# Side-chain replacements in a minibinder against a Bacteroidota sigma-70 factor

The starting design was an 81-residue minibinder whose β-sheet lay against helices of a Bacteroidota RNA polymerase sigma-70 factor.

Target sequence: MTDPTDEELLTALQRGEEWALDRLFRTHYTYLCQVVFRVLPDRNTAEDLVQEVFLAVWRKRDRLRVEQSVRAYLRRAAVNRTLNYIRDQKLIVDDETALPADLSSSEVDIVQQLEAAELAQEIEIAIAALPERCRLIFGLSRFEQLSNKAIAKELGLSIKTVENQMTRALKLLRDRLTPFFFWWFCLLTTALGLIVSQPTCTT

Starting binder: GSGRLLLILSFEEGSPLDFLIIFADEDGNTYILVKTKDGSFLFYRMIKDKKEPEEITKEEYIEKVKEIDPDYVEFVKKLLQ

The binder's first strand made backbone hydrogen bonds to target Arg38 and Arg174 and set leucines against target Ile123, Phe143 and Phe181. Other strands covered target Ala120 and Trp184, while the second helix met target Arg75 and Gln145.

All structures and binding changes described here were computed, not observed experimentally. Each mutant was made from, and compared with, the best design so far, and replacements were kept only where stated. Residues belong to the binder unless assigned to the target.

## Tyr44Ile

Tyr44Ile was predicted to make the binder looser than the starting design. Tyr44, on the fourth strand, had rested against target Trp184 and Leu188. The mutant could not be placed reliably, but the shorter isoleucine may have fallen short of these side chains.

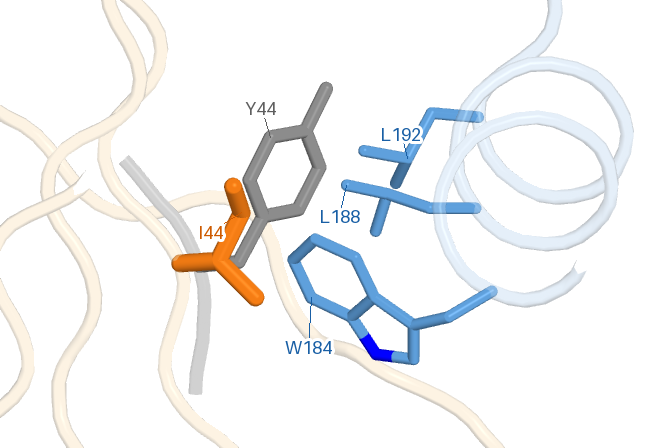
Tyr44Ile near target Trp184, Leu188 and Leu192, with the old side chain gray, the new one orange and target residues blue. Each close-up shows one of several predicted models, with close polar atoms joined by dashes; the text counts only contacts that most of the models share.

## Leu9His

Under Leu9His, predicted affinity went down. Leu9, on the first strand, had lain against target Arg174 and Phe181. No dependable pose emerged with histidine, whose polar ring probably suited this nonpolar contact poorly.

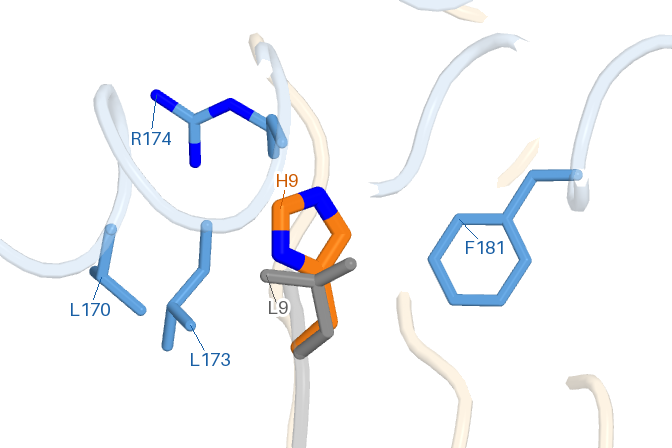
Leu9His overlaid on the earlier pose, with target Leu170, Leu173, Arg174 and Phe181.

## Thr36Trp/Asp69Tyr

Next came Thr36Trp/Asp69Tyr, which tended to worsen modelled binding. Thr36, on the third strand, had no persistent target contact, whereas loop residue Asp69 had formed a salt bridge with target Arg75. Losing that charge was a plausible cause, although the mutant's pose was uncertain and the replacements were not separated.

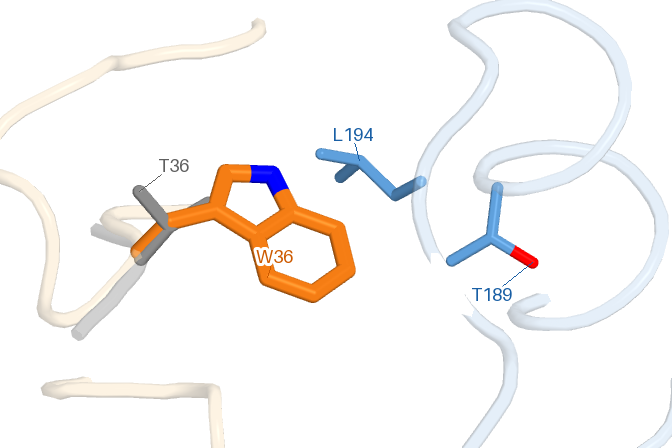
Thr36Trp overlaid on the earlier pose, with target Thr189 and Leu194.

## Asp49Gly/Tyr72Gln

The Asp49Gly/Tyr72Gln mutant was predicted to bind more strongly and became the best design so far. Loop residue Asp49 had grazed target Glu118, and glycine made no lasting contact. On the second helix, Tyr72 had engaged target Arg75, Phe143 and Gln145, whereas glutamine hydrogen-bonded only to the last. The binder shifted, and Ser2 gained a hydrogen bond to target Gln34. A more flexible loop or a slimmer residue 72 may have allowed better seating, but neither could be credited alone.

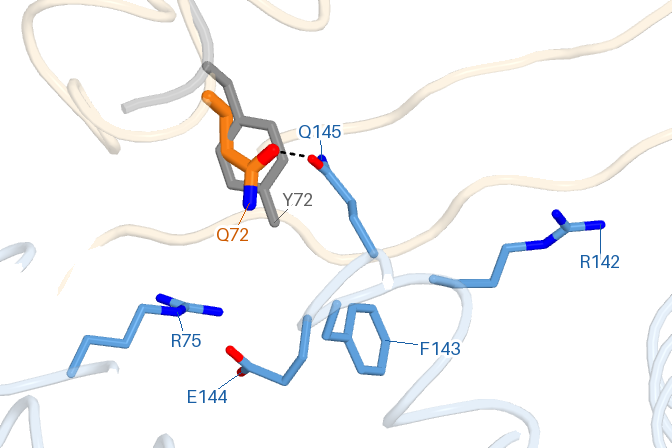
Tyr72Gln with target Arg75, Arg142, Phe143, Glu144 and Gln145.

## Lys51Leu

Lys51Leu made the binder looser in the predictions. Lys51, in a loop, had only brushed target Leu187, and the mutant's placement was unresolved, so the contacts did not explain the loss.

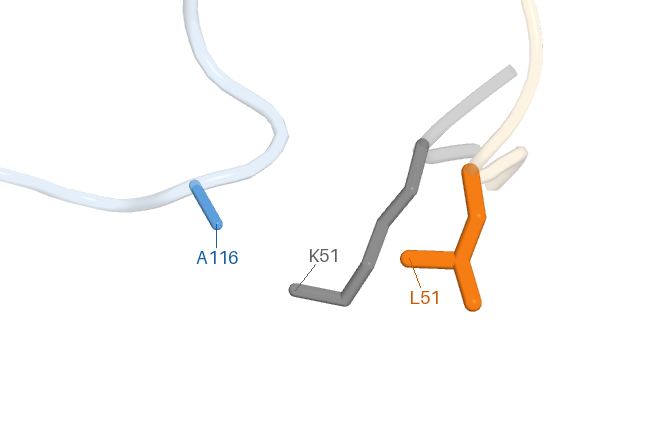
Lys51Leu overlaid on the earlier pose, with target Ala116.

## Leu6Met/Ser10Arg

Under Leu6Met/Ser10Arg, computed affinity fell sharply. On the first strand, Leu6 had nestled against target Ala120, Ile123 and Glu124, and the Ser10 backbone had bonded to target Arg174. No reliable complex was obtained. Methionine may have fitted less well, or arginine may have been repelled by nearby target arginines.

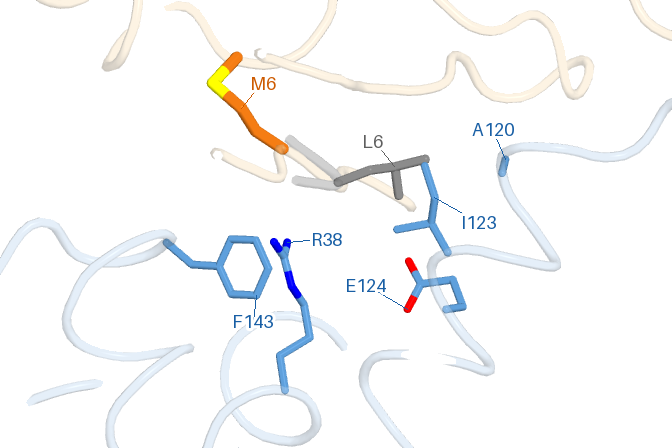
Leu6Met overlaid on the earlier pose, with target Arg38, Ala120, Ile123, Glu124 and Phe143.

## Leu9Val

Next came Leu9Val, which greatly worsened predicted binding and left the pose undefined. Valine is shorter than leucine and branches nearer the backbone, so it probably could not reproduce the packing against target Arg174 and Phe181. Together with Leu9His, this suggested that the position needed leucine's shape as well as its hydrophobicity.

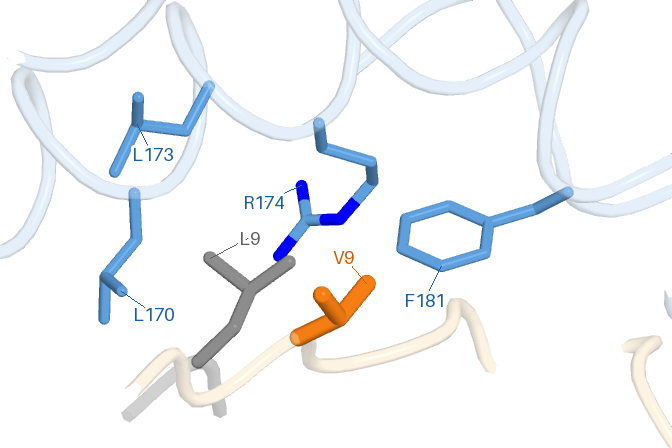
Leu9Val with target Leu170, Leu173, Arg174 and Phe181.

## Ser10Trp

The Ser10Trp mutant was computed to bind far more weakly. It had no well-defined pose, but the bulky indole may have crowded the site where the Ser10 backbone had bonded to target Arg174.

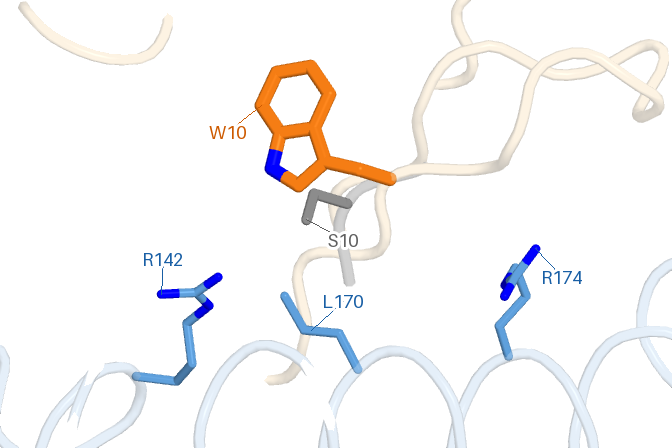
Ser10Trp with target Arg142, Leu170 and Arg174.

## Gly3Lys/Lys66Ser

Gly3Lys/Lys66Ser gave a much looser binder in the model. Neither loop residue Gly3 nor Lys66, on the first helix, had touched the target consistently, and the mutant could not be positioned with confidence. The contacts offered no explanation.

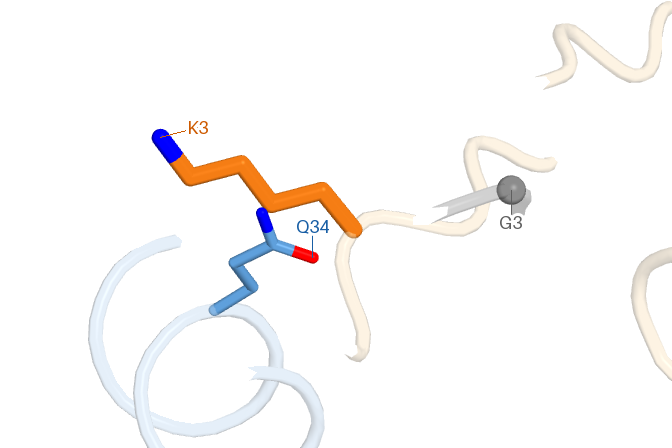
Gly3Lys overlaid on the earlier pose, with target Gln34.

## Lys51Leu/Asp69Glu

Under Lys51Leu/Asp69Glu, predicted affinity dropped steeply, and the pose was uncertain. In the best design so far, Lys51 only skimmed target Leu187, and Asp69 lightly touched target Tyr31, Arg71 and Arg75. Lys51Leu alone had cost less, suggesting that the longer glutamate added to the loss despite keeping the charge.

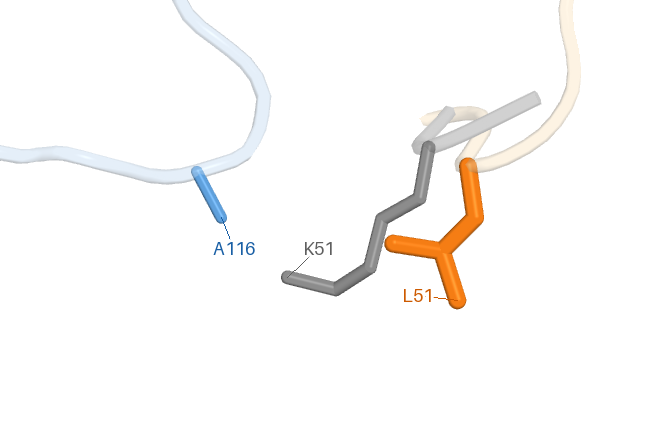
Lys51Leu from the double mutant, overlaid on the earlier pose, with target Ala116.

## Leu7Met/Asp71Trp

Next came Leu7Met/Asp71Trp, which made modelled binding much worse. Leu7, on the first strand, had contacted target Ile123, and Asp71, on the second helix, had hydrogen-bonded to target Tyr31. Either interaction may have suffered, but the mutant yielded no trustworthy structure to show which.

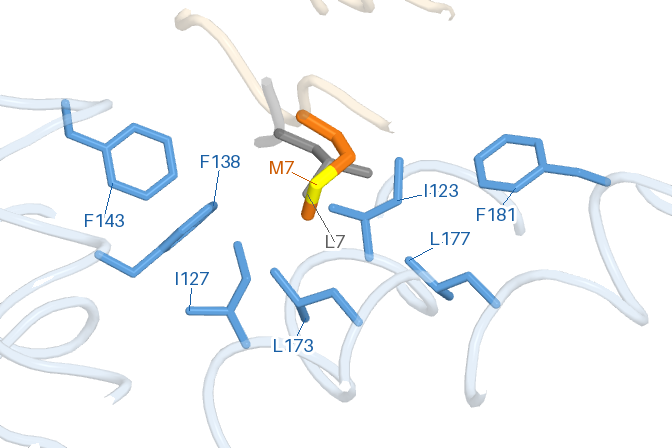
Leu7Met with target Ile123, Ile127, Phe138, Phe143, Leu173, Leu177 and Phe181.

## Asp69Leu

The Asp69Leu mutant was predicted to bind far more weakly and had no settled pose. Although its direct contacts were slight, Asp69 may have complemented the positive charge of target Arg71 and Arg75. The losses in mutants carrying tyrosine, glutamate or leucine here were all consistent with a preference for a short acidic side chain.

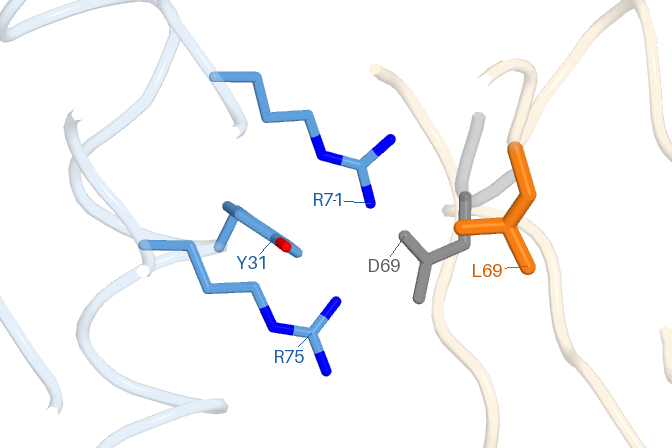
Asp69Leu with target Tyr31, Arg71 and Arg75.

## Thr30Leu

Thr30Leu gave a much tighter binder in the model and was carried forward. On the third strand, threonine had touched target Ala120, whereas leucine reached target Ala116 and Leu119. The longer, nonpolar side chain probably covered this hydrophobic helix face better. Packing also changed elsewhere: Leu7 and Ile22 gained target Phe181, and Met46 gained target Ala116, while Arg4, Ile22 and Lys48 ceased to lean on target Arg38, Ile123 and Glu118, respectively.

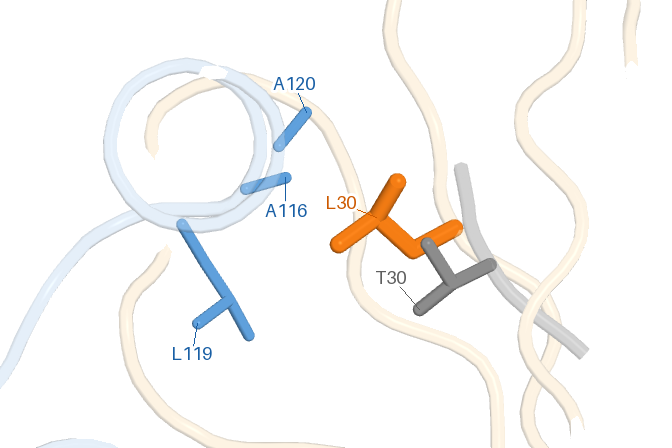
Thr30Leu with target Ala116, Leu119 and Ala120.

## Ser10Asp

Under Ser10Asp, predicted affinity went up, and the replacement was kept. The backbone bond to target Arg174 remained, while serine's hydrogen bond to target Arg142 became a salt bridge. A small acidic residue appeared to suit this basic patch, consistent with the losses in the tryptophan and arginine mutants.

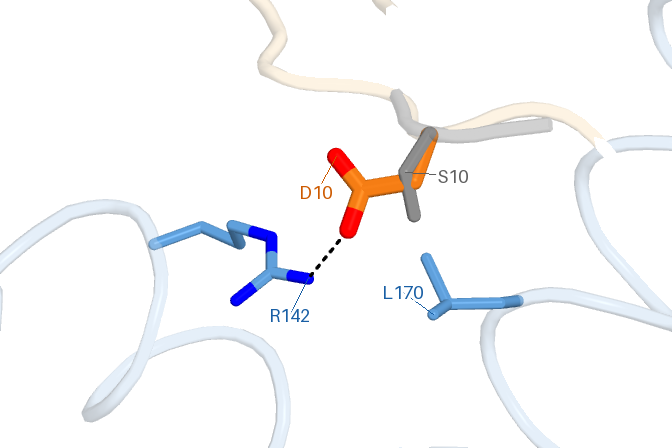
Ser10Asp with target Arg142 and Leu170.

## Leu5Pro

Next came Leu5Pro, which greatly worsened computed binding. Leu5 had rested on target Phe143 and made a backbone hydrogen bond to target Arg38; the proline backbone bonded to target Arg142 instead. The binder moved, forming new contacts but separating Arg4 from target Glu124 and Leu6 from target Ala120. Proline lacks an amide hydrogen and restricts the backbone, so it probably distorted the first strand.

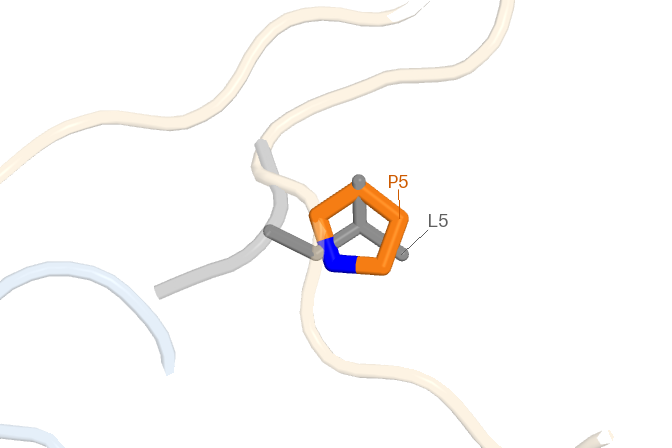
Leu5Pro, with the previous binder overlaid on the new pose.

## Ser2Leu/Leu6Tyr

The Ser2Leu/Leu6Tyr mutant was predicted to bind far more weakly. Leucine could not keep the Ser2 hydrogen bond to target Gln34. Tyr6 retained the packing partners of Leu6 and hydrogen-bonded to target Glu124, but lost a backbone bond to target Arg38. Elsewhere, Leu9, Lys51 and Asp69 lost interactions with target Phe181, Glu115 and Arg75, respectively, suggesting that one or both replacements had disturbed the wider interface.

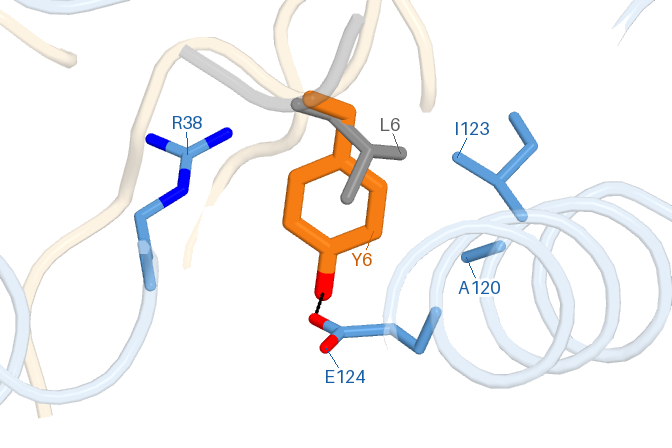
Leu6Tyr with target Arg38, Ala120, Ile123 and Glu124.

## Leu17Asn

Leu17Asn left the modelled binder neither appreciably tighter nor looser. This loop position lost its packing against target Phe185 and Leu188, and Glu12 lost its salt bridge with target Arg174. These contacts apparently contributed little overall. Leu17 was retained.

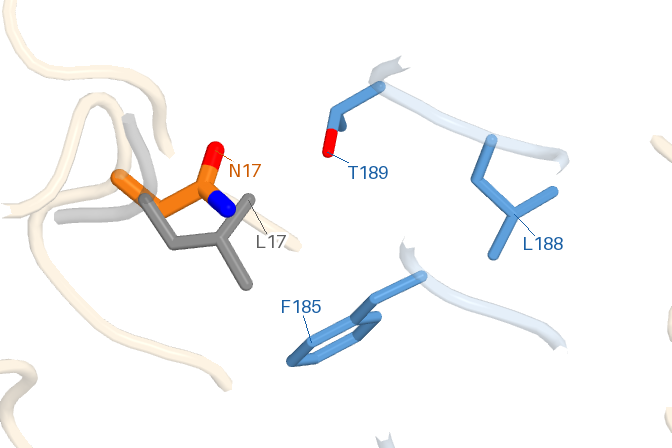
Leu17Asn with target Phe185, Leu188 and Thr189.

## Leu42Met

Under Leu42Met, predicted affinity held roughly steady. Leu42, on the fourth strand, had made only glancing contact with target Leu188, and methionine found no consistent partner, so little was probably at stake. Leu42 was retained.

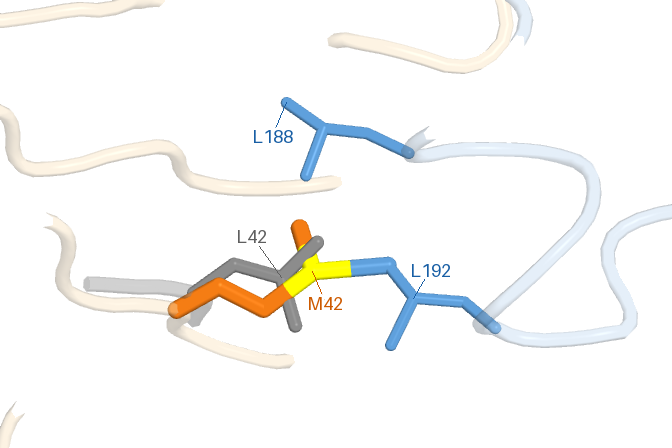
Leu42Met with target Leu188 and Leu192.

## Final design and the target's preferences

The best design overall carried Ser10Asp/Thr30Leu/Asp49Gly/Tyr72Gln. It was predicted to bind far better than the start, with a confidently modelled interface.

Final binder: GSGRLLLILDFEEGSPLDFLIIFADEDGNLYILVKTKDGSFLFYRMIKGKKEPEEITKEEYIEKVKEIDPDQVEFVKKLLQ

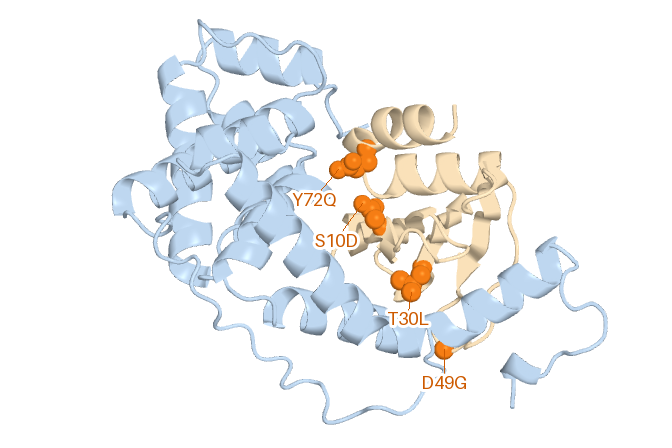
The final complex, with the target pale blue, the binder pale orange and side chains that differ from the start as orange spheres.

The predictions favored an undistorted first strand, with backbone bonds to target Arg38 and Arg174 and leucines at positions 5, 6, 7 and 9 against the surface around target Ile123, Phe143 and Phe181. The side-chain evidence was clearest for Leu9, since positions 6 and 7 changed only in double mutants. They also favored leucine at 30 against target Ala116 and Leu119, and aspartate at both 10, facing target Arg142, and 69, facing target Arg71 and Arg75. Gly49 and Gln72 were favored as a pair, while positions 17 and 42 tolerated the replacements tried.

The same predictions argued against proline at 5, a shorter or polar residue at 9, bulk at 10, and leucine in place of the charged residues at 51 and 69.